# Reading the interface of a minibinder for an SseB domain-containing protein

The target is an SseB protein N-terminal domain-containing protein from Planctomycetota, and the sequence shown may be a single domain of it.

Target sequence: MEFVSESEVNEVLSSQGIEHDPRGDEKIFLKMNAGDEHVRLHLSTAESPVEPADGATVISVEMERLPQVIEHIIHLLHMDQILLVPVGKWRKVFDAVAFSLAENEDWQEIDAAATVELNTRDPLLCEPQDFHTLIALIGALMNDADSEGQGMLMISPAAPILIEVNPAGAIRIDLGNQVLADELEDAFVR

The starting binder has 63 residues and forms two helices: REAELERFREYLRKIEPKRKRRAEEKVAASGGENGEEELEALYEEIEEYLESRYERFLEKLAR

Here is the predicted structure of the unmutated complex.
């Protein structure tokens, strides 16, 4: 995993029809504008206070299973690269996971390098060799009560895929392709 | 609990010089006119940040 420039995210967002929805200065909210092909999935635990978007297909998942479900989704959608962006800023993410990932050497190399990036949303570029670290990070965020609703955005540079991980026990999935959505729904219904 | 506290203290002692060294490398690479002032500010930020991590950890243990 390595940090890339925030401008690369803006180029990817534009190319995928993903817009910044102005809801505040401290957190970003991303909205997919895919018209009739836009599919919304909401995976949540029974205890999650996070409300699904209008028109979202809701799928119930146990909190302990959410990291493995995300790993399965990455595989089903054939994601070879993931731009990882905090909803807030990196400082909140690094603070929230420091205890849980203290012995994760791969994460600790990223942590040690993240001084100027702490006050940014500069994306981490993740490739298949990084996915085990990405899943560990998501697991730590989901199990950390101190994350205070800090979310993580996962963006594909190659396809109209937007995933928002909410530590309050919800995952929002926005897809600009109904074929991809059908594949996910078949996997979770059966 | 006490074993977890000792491991986290050791982690903090280990990561602080790593973070400071990475900050030194970044300031040197930028070649800024105020490199010493930038580096001093980064050292203070790193120290405050790691102190805040320790405080968060203590709060978690209290729960």
């Amino acid at each position: 995993m390595e940090f890339v420039s925030e401008s690369e995210v803006n180029e990817v967002l534009s190319s995928q029809g993903i817009e910044h929805d102005p809801r505040g200065d401290e957190k970003i909210f991303l909205k997919m504008n895919a018209g009739d092909e836009h599919v919304r999935l909401h995976l949540s635990t029974a205890e999650s206070p996070v409300e699904p978007a209008d028109g979202a297909t809701v799928i119930s998942v146990e909190m302990e299973r959410l990291p493995q479900v995300i790993e399965h989704i990455i595989h089903l959608l054939h994601m070879d690269q993931i731009l990882l962006v905090p909803v807030g800023k990196w400082r909140k993410v690094f603070d929230a996971v420091a205890f849980s990932l203290a012995e994760n050497e791969d994460w600790q190399e990223i942590d040690a390098a993240a001084t100027v990036e702490l006050n940014t949303r500069d994306p981490l570029l993740c490739e298949p060799q990084d996915f085990h670290t990405l899943i560990a990070l998501i697991g730590a965020l989901m199990n950390d009560a101190d994350s205070e609703g800090q979310g993580m955005l996962m963006i594909s540079p190659a396809a109209p895929i937007l995933i928002e991980v909410n530590p309050a026990g919800a995952i929002r999935i926005d897809l600009g392709n109904q074929v991809l959505a059908d594949e996910l729904e078949d996997a979770f219904v059966r | 609990r006490e074993a977890e506290l000792e491991r986290f203290r050791e982690y903090l002692r280990k990561i602080e010089p790593k973070r400071k060294r990475r900050a030194e490398e970044k300031v040197a690479a930028s070649g800024g006119e105020n490199g010493e002032e930038e580096l001093e500010a980064l050292y203070e930020e790193i120290e405050e940040y790691l102190e805040s991590r320790y405080e968060r950890f203590l709060e978690k243990l209290a729960r």

The target's site is mostly helical. It runs from R91 to N119, with D144 and D146 joining from a loop, and mixes charged side chains with nonpolar ones. Below, residues numbered 91 or higher are the target's, and those up to 63 are the binder's.

All structures and binding effects here come from computation, with nothing measured in a laboratory. Each design is made from, and compared with, the best one so far, called the baseline.

## Design 1: R to K at position 19

What follows from exchanging one positive side chain for another in the first helix?

Result: The swap is expected to enhance affinity greatly, and this design becomes the baseline.

K19 keeps the arginine's salt bridge with D111, hydrogen bonds to the D111 and A114 backbone, and packing against A112. It also packs against D111, as does I15, while K14 gains a hydrogen bond to Q108. Lysine's compact tip may fit among these acceptors better, letting the helix settle closer.

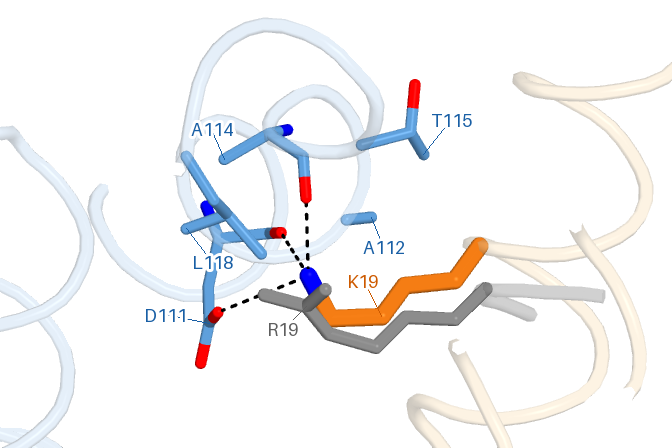
R to K at position 19 near target D111, A112 and A114, with the old side chain gray, the new one orange and target residues blue. Dashes in these pictures mark polar contacts in a single prediction; some don't hold up in repeat predictions, and the text doesn't count them.

## Design 2: F to W at position 8, F to K at position 57

How does the binder fare when a phenylalanine in each helix is replaced?

Result: The pair is predicted to be damaging, so the baseline stands.

W8 retains contact with A98 and F99 and reaches A102. K57 still lies against F99, but R63 loses its salt bridge with D146. Lysine is probably a poorer partner for the F99 ring than phenylalanine, though the bulkier tryptophan could also be responsible.

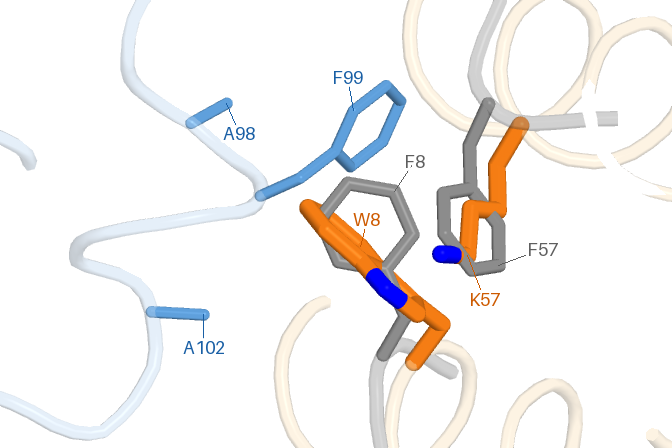
F to W at position 8 and F to K at position 57, with target A98, F99 and A102.

## Design 3: E to Y at position 4, K to E at position 18

What if the first helix gains a ring and has a charge reversed?

Result: These swaps are expected to reduce affinity, and neither is kept.

Y4 rests on F99 as the glutamate did. E18 still touches A112 but gives up the salt bridge with E109, placing like charges near each other, a plausible cause of the decline. Elsewhere, K60 and L61 reach F99 and Y49 bonds to D111, while F8 leaves F99 and I15 leaves Q108 and D111.

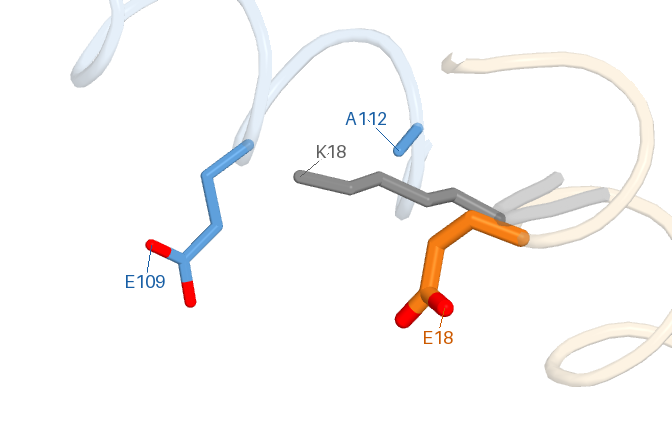
K to E at position 18, with target E109 and A112.

## Design 4: E to Y at position 16

Does an aromatic ring in place of this first-helix acid matter?

Result: A damaging effect is predicted, leaving the baseline unchanged.

Neither residue makes lasting contact with the target, so the interface does not explain the outcome. The glutamate may help stabilize the binder's own helix.

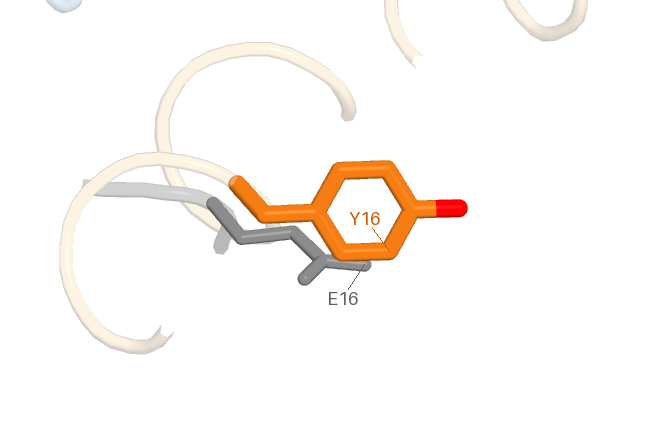
E to Y at position 16, with no target residue near enough to draw.

## Design 5: K to R at position 26, R to E at position 63

What happens with arginine late in the first helix and an acid at the binder's end?

Result: Affinity is expected to fall sharply, and the swaps are dropped.

R26 preserves the salt bridge with E117 and leans on V116, but lacks lysine's hydrogen bonds to T115 and the A113 backbone. E63 loses the salt bridge with D146. I15 and K19 also shed packing against D111. Either swap could be costly, and this design cannot separate them.

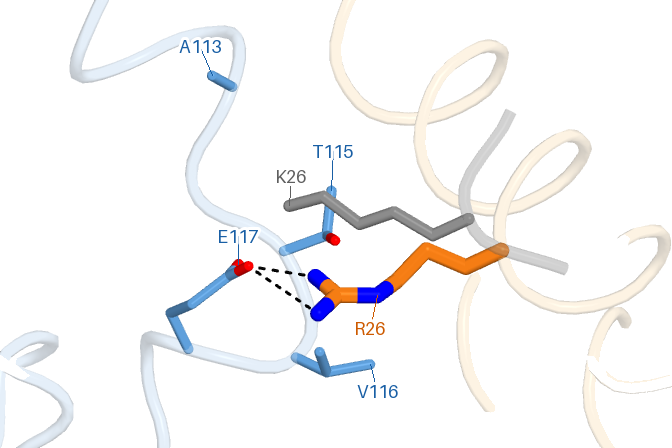
K to R at position 26, with target A113, T115, V116 and E117.

## Design 6: R to Y at position 22, Y to M at position 49

How does adding a tyrosine to the first helix while removing one from the second play out?

Result: The combination is predicted to be advantageous and becomes the baseline.

R22 lay against A113, whereas Y22 covers A112 too, and a flat ring suits a surface of small alanines. M49 keeps the packing on R91 and L118 but gives up tyrosine's contact with D95, hydrogen bond included. R56 also stops packing on D95. A better nonpolar fit at either position may outweigh these losses.

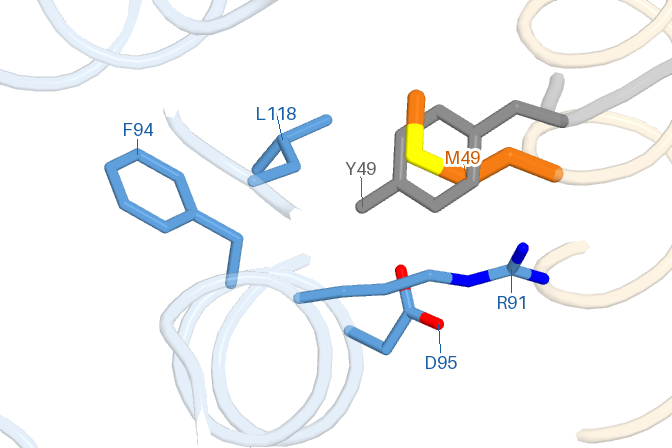
Y to M at position 49, with target R91, F94, D95 and L118.

## Design 7: K to V at position 19, E to S at position 48

What comes of putting a short, neutral residue in place of a charged one in each helix?

Result: The change is predicted to be severely damaging and is not carried forward.

V19 packs against A112 and T115, but its side chain can supply neither the D111 salt bridge nor the hydrogen bonds to the target's backbone. S48 loses the salt bridge with R91, and K26 lets go of the A113 backbone. New contacts from K18 and R21 to E109 apparently cannot compensate.

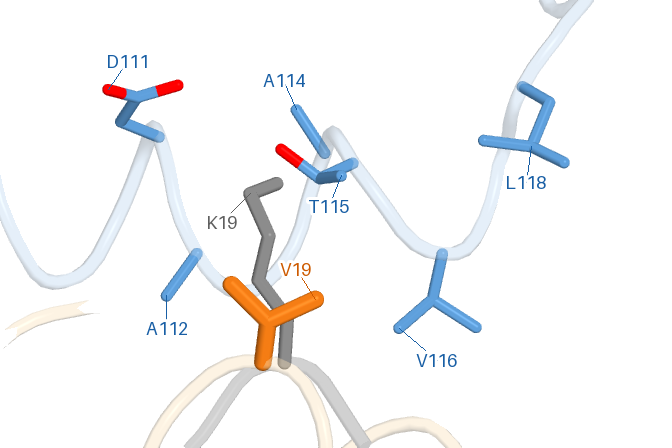
K to V at position 19, with target D111, A112, A114 and T115.

## Design 8: Y to M at position 22, S to H at position 52

How do a flexible chain in the first helix and a small ring in the second compare with the baseline?

Result: Both together are predicted to be tolerated, with no clear gain, so the baseline stays.

M22 holds on to A113 and trades A112 for T115, suggesting that this spot accepts nonpolar bulk without a ring. Serine only grazed R91, and H52 only grazes R91 and D95. Y11 gains contact with W107, while K18 loses its salt bridge with E109.

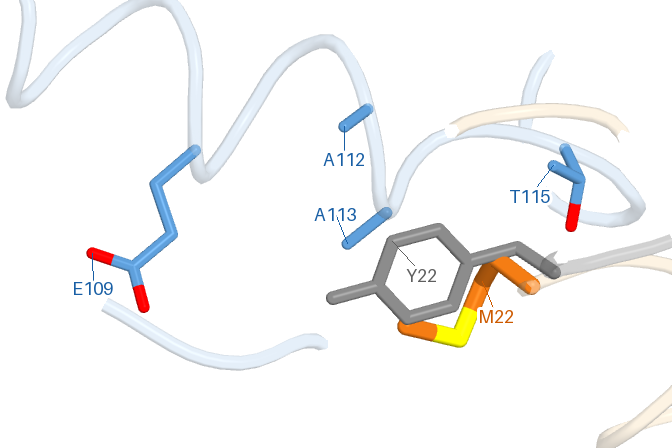
Y to M at position 22, with target E109, A112, A113 and T115.

## Design 9: L to I at position 42, K to E at position 60

What do a shifted branch and a reversed charge do in the second helix?

Result: Affinity is expected to stay about the same, and the baseline is retained.

I42 merely brushes V116, which leucine packed against. K60 had only a faint contact with D144, and E60 has no lasting partner. Both positions seem peripheral.

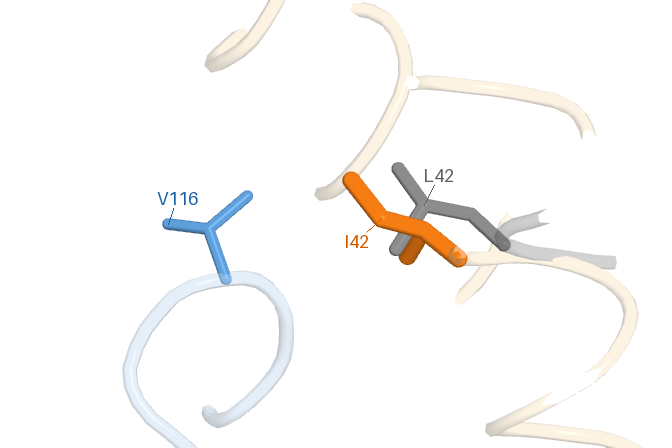
L to I at position 42, with target V116.

## Design 10: I to Y at position 15, E to Q at position 48

What if the first helix takes a larger side chain and the second loses a charge?

Result: A large reduction in affinity is expected, so both swaps are discarded.

I15 packed against D111 and A112, while Y15 only skims Q108. Y11 loses its hydrogen bond to D111, and F8 leaves A98 and A102, as though the ring pushes the helix away. Q48 also forfeits the salt bridge with R91, so crowding may be only part of the cause.

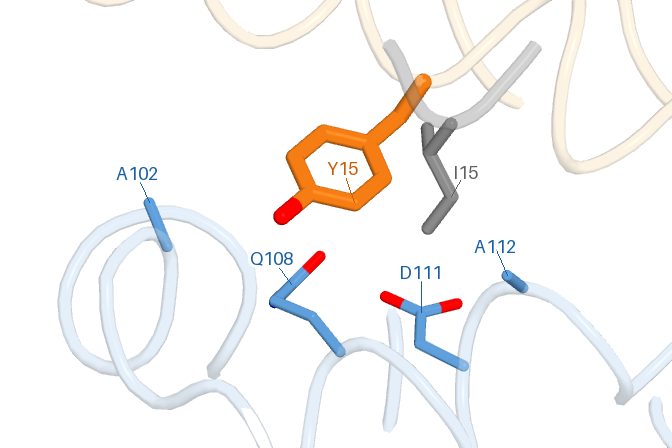
I to Y at position 15, with target A102, Q108, D111 and A112.

## Design 11: F to M at position 8, K to R at position 18

How does the first helix respond to methionine and arginine at these positions?

Result: This pair is expected to enhance affinity, making it the new baseline.

R18 keeps lysine's contacts with E109 and A112 and adds packing and a hydrogen bond to Q108, probably through its longer reach and broader tip. M8 touches only F99, where phenylalanine also met A98 and A102. R7 moves from E103 to F99, and M49 gains T115. The Q108 contact is an appealing explanation, but neither swap is tested alone.

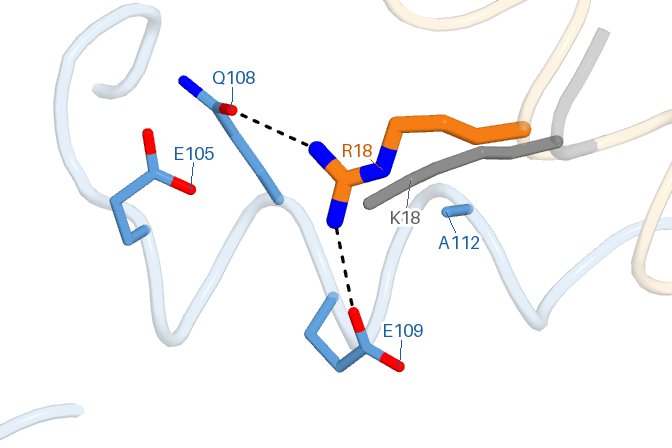
K to R at position 18, with target Q108, E109 and A112.

## Design 12: I to N at position 46, E to Q at position 48

What is the effect of two amides in the second helix?

Result: They are predicted to be strongly damaging, and the baseline holds.

Polar N46 hardly reaches T115, against which isoleucine packed. Q48 loses what is only a light touch on R91 in this baseline. R18 also leaves Q108, though R56 gains bonds to D95 and D144. Every design replacing E48 fares much worse, but each contains another suspect swap.

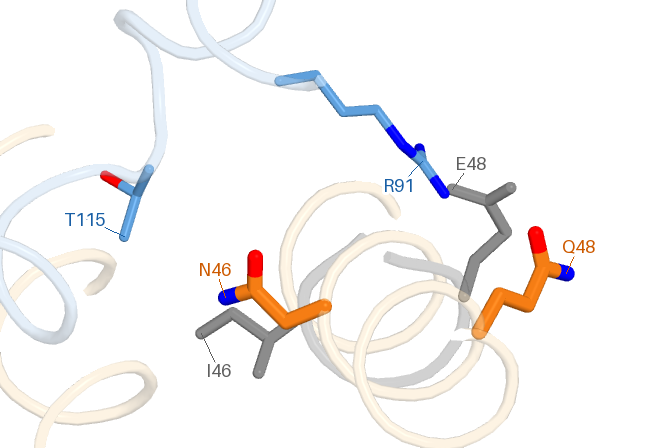
I to N at position 46 and E to Q at position 48, with target R91 and T115.

## Design 13: E to K at position 4, S to E at position 52

What happens when the first helix gains a positive residue and the second a negative one?

Result: The swaps are predicted to be tolerated, without displacing the baseline.

K4 packs against F99 as glutamate did, presumably through the carbon chain that both have. E52 forms a salt bridge with R91 where serine had no lasting contact. An added charge pair need not help, perhaps because water competes for it.

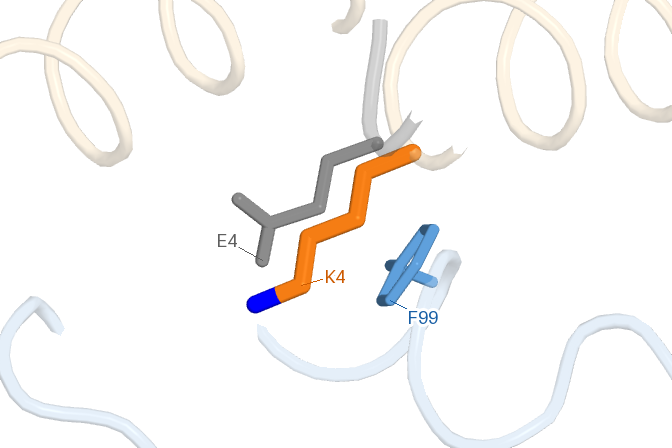
E to K at position 4, with target F99.

## Design 14: R to S at position 1, Y to K at position 43

How do swaps at the binder's start and in its second helix affect it?

Result: Reduced affinity is expected, and neither swap is adopted.

Neither position holds a contact with the target before or after. Yet R18 leaves Q108 and M49 leaves T115, so any effect is probably indirect, perhaps through the binder's fold.

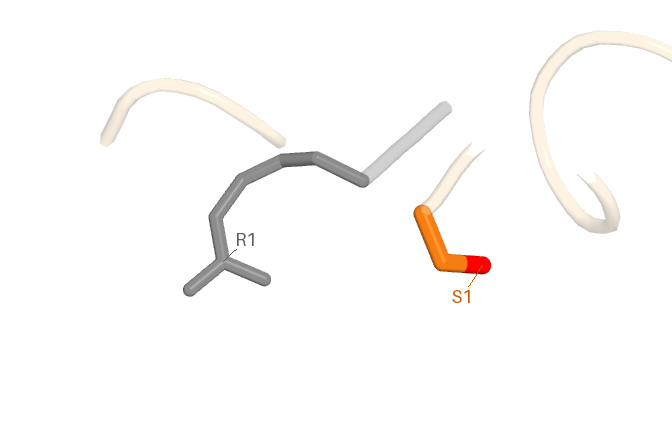
R to S at position 1, with no target residue near enough to draw.

## Design 15: E to K at position 4, K to Y at position 26

What does lysine early in the first helix do alongside tyrosine late in it?

Result: The pairing is predicted to be damaging, so the baseline remains.

Y26 packs on V116 but loses both the E117 salt bridge and the hydrogen bond to the A113 backbone. K4 only grazes F99, R18 leaves Q108, and R7 returns from F99 to E103. Since K4 is tolerated in design 13, position 26 is the likelier cause. Both replacements tried there lose the backbone bond.

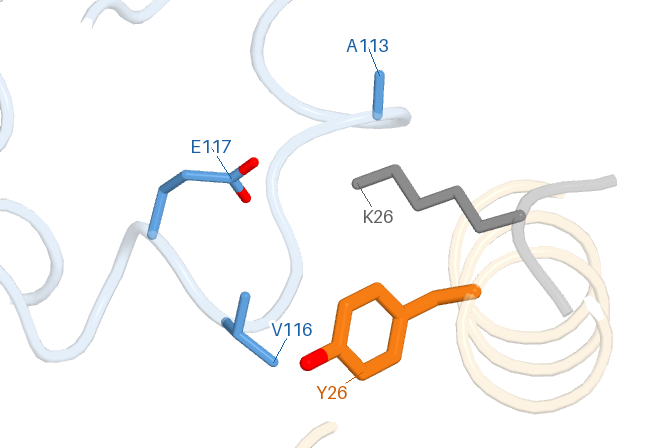
K to Y at position 26, with target A113, V116 and E117.

## The final design

Design 11 is the best overall. It carries M8, R18, K19, Y22 and M49, has a confidently modelled interface, and is expected to have much higher affinity than the start.

Final sequence: REAELERMREYLRKIEPRKKRYAEEKVAASGGENGEEELEALYEEIEEMLESRYERFLEKLAR

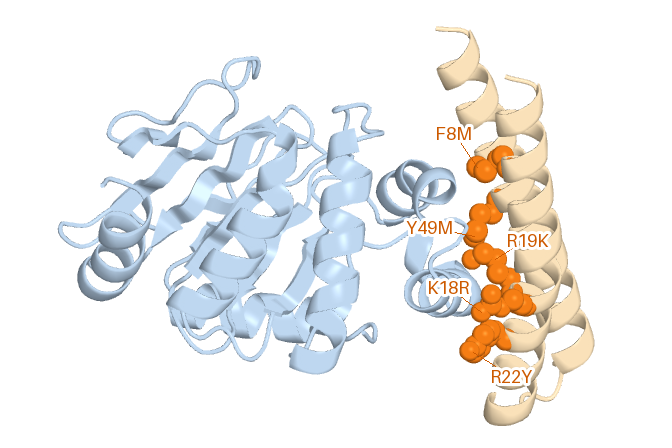
The final complex, with the target pale blue, the binder pale orange and side chains that differ from the start as orange spheres.

## What this target wants from a binder

The predictions favor positive side chains along the first helix, facing the target's acids and backbone. Lysine at 19, which engages D111 and A114, is the only gain shown by a single swap. Arginine at 18 spans Q108 and E109, and lysine at 26 links A113 and E117.

Between these, the models favor close nonpolar packing: isoleucine at 15 on A112, and tyrosine or methionine at 22 on A113. In the second helix, I46 meets T115 and M49 meets R91, T115 and L118. M8 and F57 flank the target's F99, while R53, R56 and R63 pair with D111, D95 and D146.

Although most evidence comes from paired swaps, the predictions argue against an acid at 18 or 63, valine at 19, a bulky ring at 15, polar residues at 46 or 57, and replacing K26 or E48. Positions 42, 52 and 60 appear more forgiving. A position without target contacts, such as 16, can still matter.